Engineer: Our target is a carrier domain-containing protein from Pseudomonas, possibly just one domain of it: MVDVVVMKQMIKLEIETVIVAILADKLVVDVDAVTSSARLVEDLGADSLNFLDIALEINCVLGIELPPEGLASIRNVEDLYRVVHQAIAQASV

The starting design is a nanobody: QLQLVESGGGLVQAGGSMRLSCAASRNIVVNGVGWHRQAPGKQRELVAKIGLLTTDYADSVKGRFTISRDNTKNTVYLQMNSLKVEDTAVYYCAAATYNSDPLYWGQGTQVTVSS

How does it sit?

Analyst: Every structure and effect on binding here comes from computation, not experiment. Numbering is sequential along each chain, with no antibody scheme.

The nanobody lies across the target's helices. In CDR1, V29 and V30 meet target L62, with V30 also reaching I15 and I88. In CDR2, the backbones of L52, L53 and T54 hydrogen-bond to target E14. In CDR3, A96 rests against target M7, Y98 lies among target K8, K12, I15, H85 and I88, and N99 meets target A89.

Engineer: What does Y98→E do in CDR3?

Analyst: It is predicted to strengthen binding, and becomes the best design so far. The tyrosine hydrogen-bonds to both the side chain and backbone of target H85. Glutamate covers less surface, but keeps the side-chain bond and still lies against target K12 and H85. Its negative charge plausibly suits the nearby lysines. Elsewhere, binder N27 gains a hydrogen bond to the backbone of target G63.

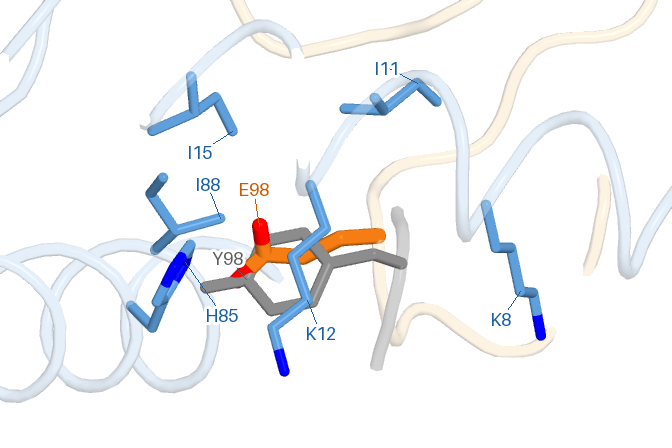
Y98→E, with the old side chain gray, the new one orange, and target residues including K12 and H85 blue. Dashes in these pictures mark polar contacts in a single prediction; the text counts only contacts that most of the models share.

Engineer: Keeping E98, what about T97→S + S100→A on either side?

Analyst: This mutant scores below the best design so far. Serine 97 loses threonine's light contacts with target I11 and I88, while position 100 keeps its backbone hydrogen bond to target K8. The missing methyl group may matter, but the substitutions aren't separated.

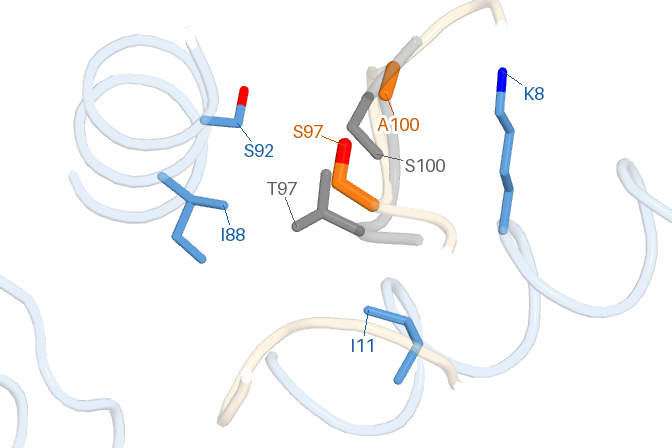
T97→S + S100→A with target K8, I11, I88 and S92.

Engineer: And A96→I, earlier in CDR3?

Analyst: The predicted effect is strongly negative. Alanine grazes target M7 and I11, whereas isoleucine finds no stable contact and the nanobody adopts a different pose. A branched side chain may be hard to accommodate here.

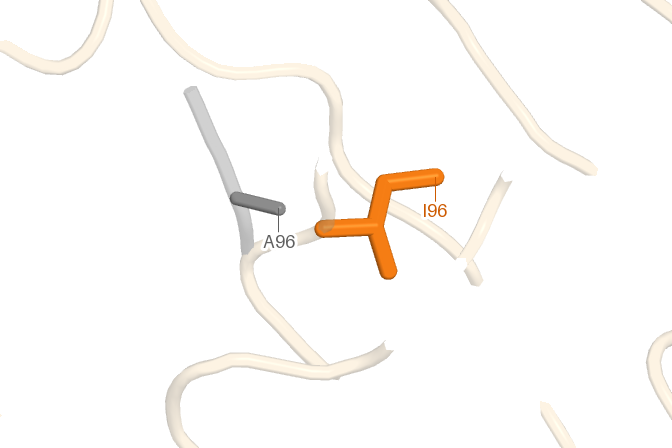
A96→I, with the old binder laid onto the new pose.

Engineer: How does N99→G fare?

Analyst: It is expected to hurt. Glycine makes a backbone hydrogen bond to target K8 but gives up asparagine's contact with target A89, and binder N27 loses its bond to target G63. Those losses, or a floppier loop, could explain it.

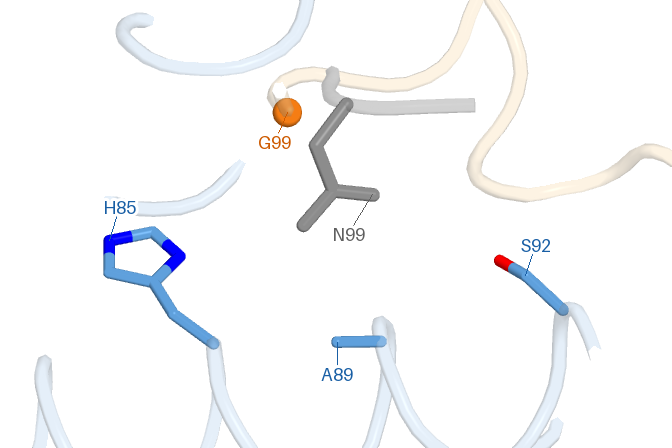
N99→G with target H85, A89 and S92.

Engineer: What about A96→I + S100→A?

Analyst: The pair scores below the best design so far. Isoleucine now rests against target M7, and alanine 100 trades serine's backbone bond to target K8 for contact with V4. The penalty is smaller than with A96→I alone, so the loop may accommodate isoleucine differently.

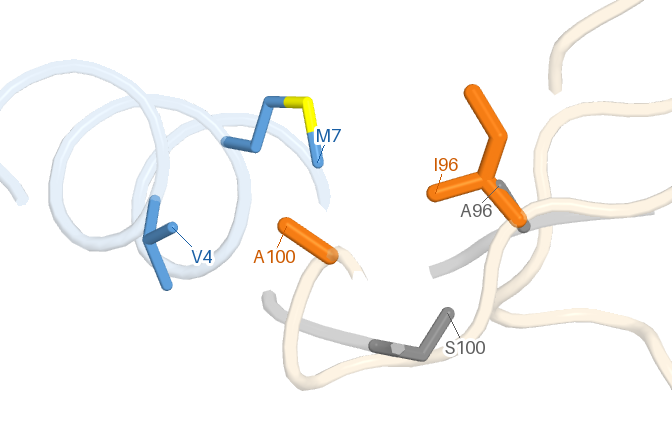
A96→I + S100→A near target V4 and M7, with the old binder laid onto the new pose.

Engineer: And N31→Y + P102→E, in CDR1 and CDR3?

Analyst: The predicted effect is positive, and both join E98 in the best design so far. Tyrosine only brushes target I11, as asparagine does. Glutamate skims target V4, where proline has no lasting contact, and binder A96 settles against target M7. These small shifts neither clearly explain the gain nor show which substitution supplies it.

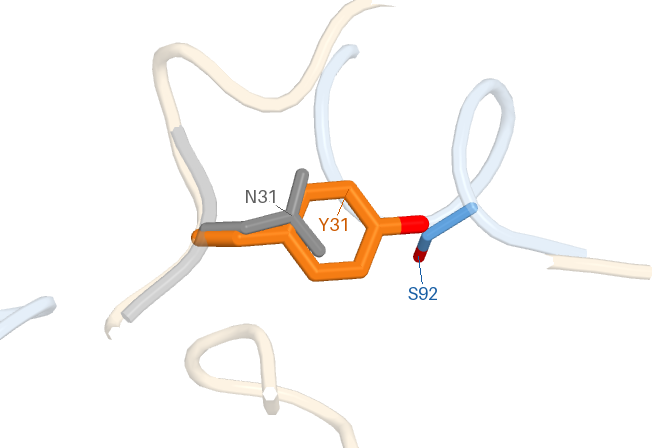
N31→Y with target S92.

Engineer: From there, what does I50→T + S100→G do?

Analyst: It is predicted to weaken binding. Position 50 in CDR2 still grazes target M10, and glycine keeps the backbone bond to target K8, so the contacts don't explain the drop.

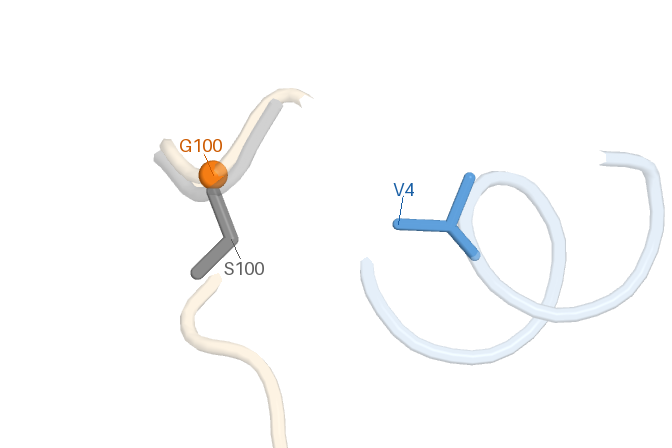
S100→G with target V4.

Engineer: How about V33→T + S100→D?

Analyst: It scores about level with the best design so far and isn't kept. Position 33 in CDR1 still brushes target M7, and aspartate preserves the backbone bond to target K8. Binder D101 gains a salt bridge to that lysine and binder H36 a hydrogen bond to target D3, but A96 loses its packing against target M7. These changes may cancel.

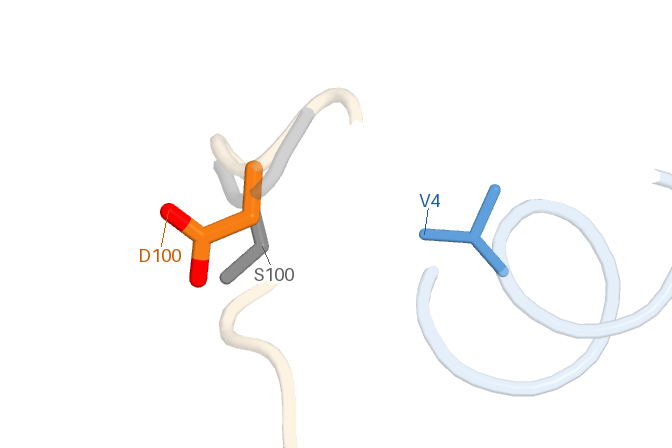
S100→D with target V4.

Engineer: What happens with Y31→R + T97→A?

Analyst: This mutant is expected to hurt considerably. Arginine keeps a faint contact with target I11 and adds one with S92, while alanine replaces threonine's light contacts with a backbone bond to target K8. Despite gains elsewhere, binder K49, L52 and A96 lose their packing against target M10, I11 and M7, respectively. Loosening that nonpolar strip may be the cost.

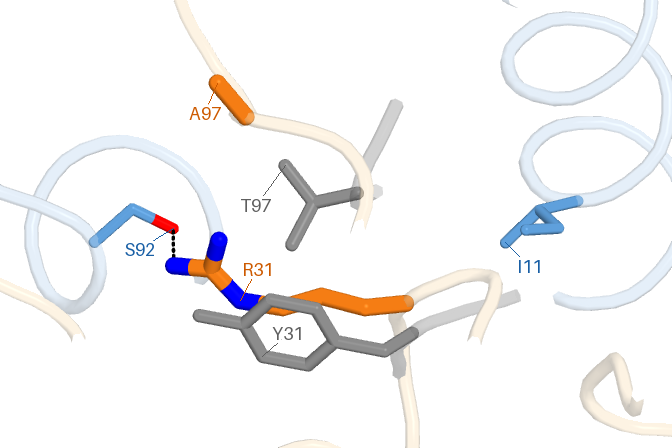
Y31→R + T97→A with target I11 and S92.

Engineer: And reversing a charge with E98→R?

Analyst: The predicted effect is negative. Arginine still meets target K12 and hydrogen-bonds to H85, but lacks the contact with target I88 that glutamate makes in the best design so far. Glutamate outscoring both tyrosine and arginine suggests a preference for negative charge beside K12.

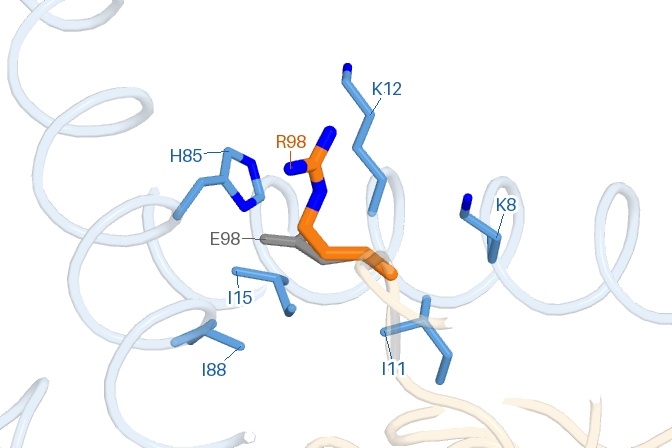
E98→R among target K8, K12, H85 and I88.

Engineer: What about N99→S + S100→A?

Analyst: Predicted binding is essentially unchanged, so neither is carried forward. Serine keeps the contact with target A89 and adds a hydrogen bond to S92, while alanine retains the backbone bond to target K8. Binder A96 loses its packing against target M7, perhaps offsetting the new bond.

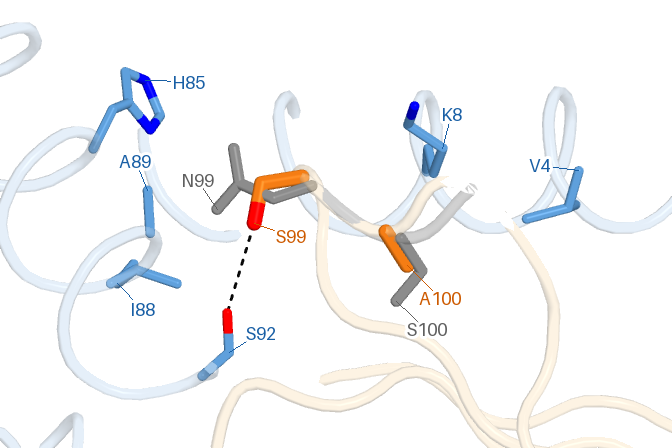
N99→S + S100→A with target K8, A89 and S92.

Engineer: How does A96→F + E98→R do?

Analyst: It scores far below the best design so far. Alanine meets target M7 and glutamate meets K12, H85 and I88, but the mutant can't be placed reliably, so its contacts are unknown. E98→R alone costs less, which suggests that bulk at 96 adds to the damage.

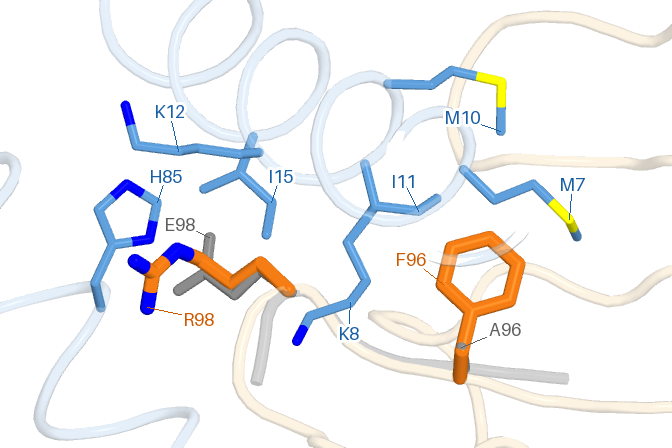
A96→F + E98→R with target M7, I11, K12 and H85.

Engineer: And G34→R + G51→A, in CDR1 and CDR2?

Analyst: Together they are predicted to weaken binding. Where glycine only skims target M7, arginine lies against it and forms a salt bridge with target D3. However, position 51 loses its light contacts with target M10 and I11, as binder K49 loses M10 and binder L52 shifts from I11 toward target E14, V18 and L62. That rearrangement may outweigh the salt bridge.

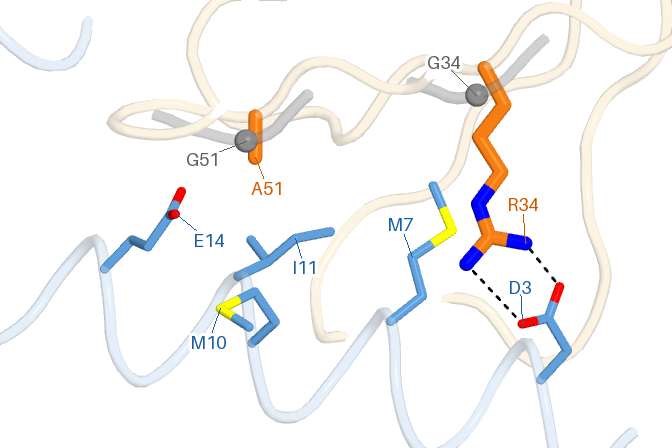
G34→R + G51→A with target D3, M7, M10, I11 and E14.

Engineer: What does N99→Y do?

Analyst: It is expected to hurt. Tyrosine keeps the contact with target A89, leans on H85 and hydrogen-bonds to its backbone, but binder E98 loses target I88. The ring may make its contacts at its neighbor's expense.

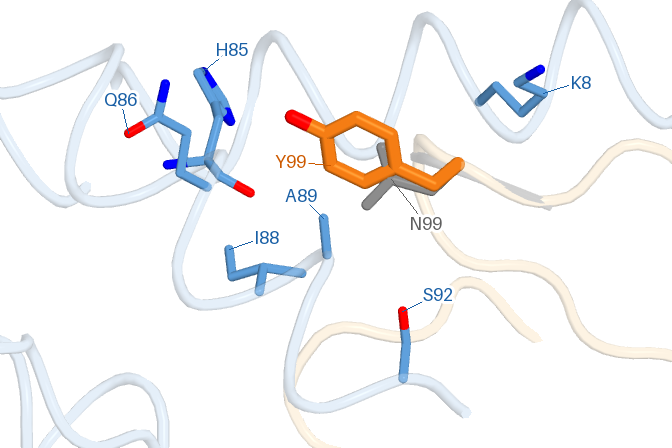
N99→Y with target H85, I88 and A89.

Engineer: How about D101→I?

Analyst: The predicted effect is neutral, and aspartate stays. Either side chain only grazes target V4, which suggests a peripheral position. Binder H36 gains a hydrogen bond to target D3 without evident benefit.

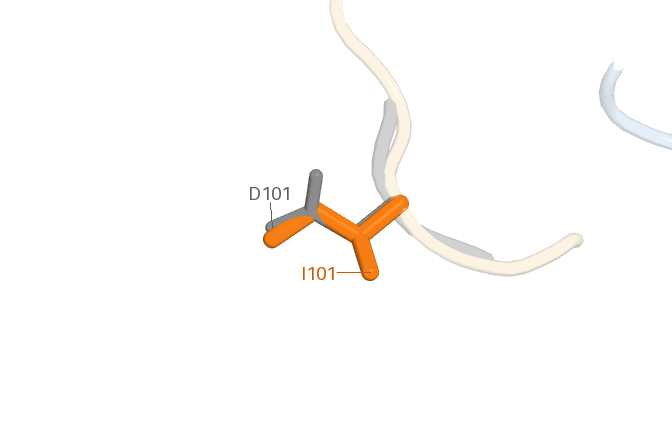
D101→I on the binder.

Engineer: And E98→R + Y104→N?

Analyst: This mutant scores below the best design so far. Arginine keeps the bond to target H85, but loses I88 and puts its positive charge near target K12. Asparagine drops tyrosine's faint contact with target S92. Repulsion is a plausible cause, consistent with E98→R alone, while the effect of Y104→N is unclear.

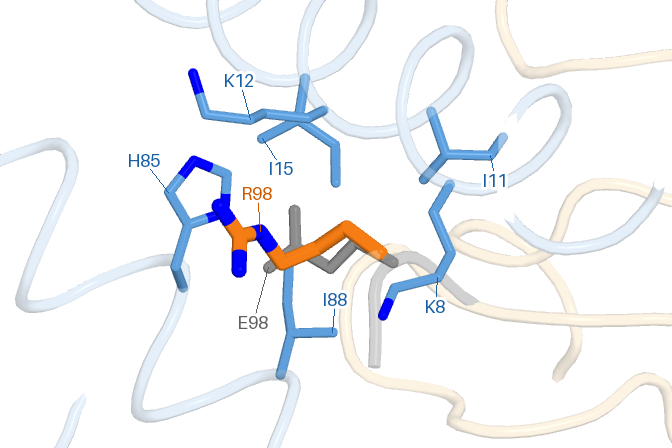
E98→R with target K8, K12, H85 and I88.

Engineer: Which design is best overall?

Analyst: The one carrying N31→Y + Y98→E + P102→E. It scores far above the start, and its interface is predicted with confidence: QLQLVESGGGLVQAGGSMRLSCAASRNIVVYGVGWHRQAPGKQRELVAKIGLLTTDYADSVKGRFTISRDNTKNTVYLQMNSLKVEDTAVYYCAAATENSDELYWGQGTQVTVSS

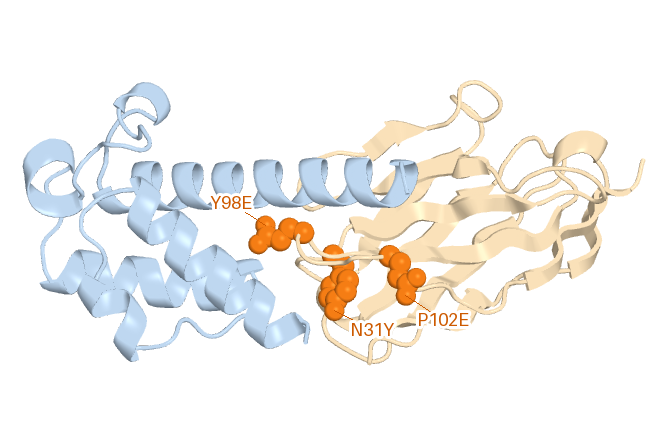
The final complex, with the target pale blue, the binder pale orange and the side chains that differ from the start as orange spheres.

Engineer: So what does this target want from a binder?

Analyst: The modelled interface rests on nonpolar side chains against its helices: binder V29 and V30 at the patch formed by target I15, L62 and I88, binder L52 at I11 and I15, and binder L53 at T17 and V18. The CDR2 backbone and T54 hydrogen-bond to target E14. These binder positions aren't varied, so their role is inferred from structure alone.

In CDR3, the predictions favor glutamate at 98 beside target K12 and H85, a small alanine at 96 against target M7, and a modest polar residue at 99 against target A89. Position 100 bonds to target K8 through its backbone, which several residues can do. Binder Y31 and E102 are favored as a pair.

The predictions disfavor bulk at 96, arginine at 98, and glycine or tyrosine at 99. They also suggest caution about gaining a hydrogen bond or salt bridge while giving up packing along target M7, M10 and I11.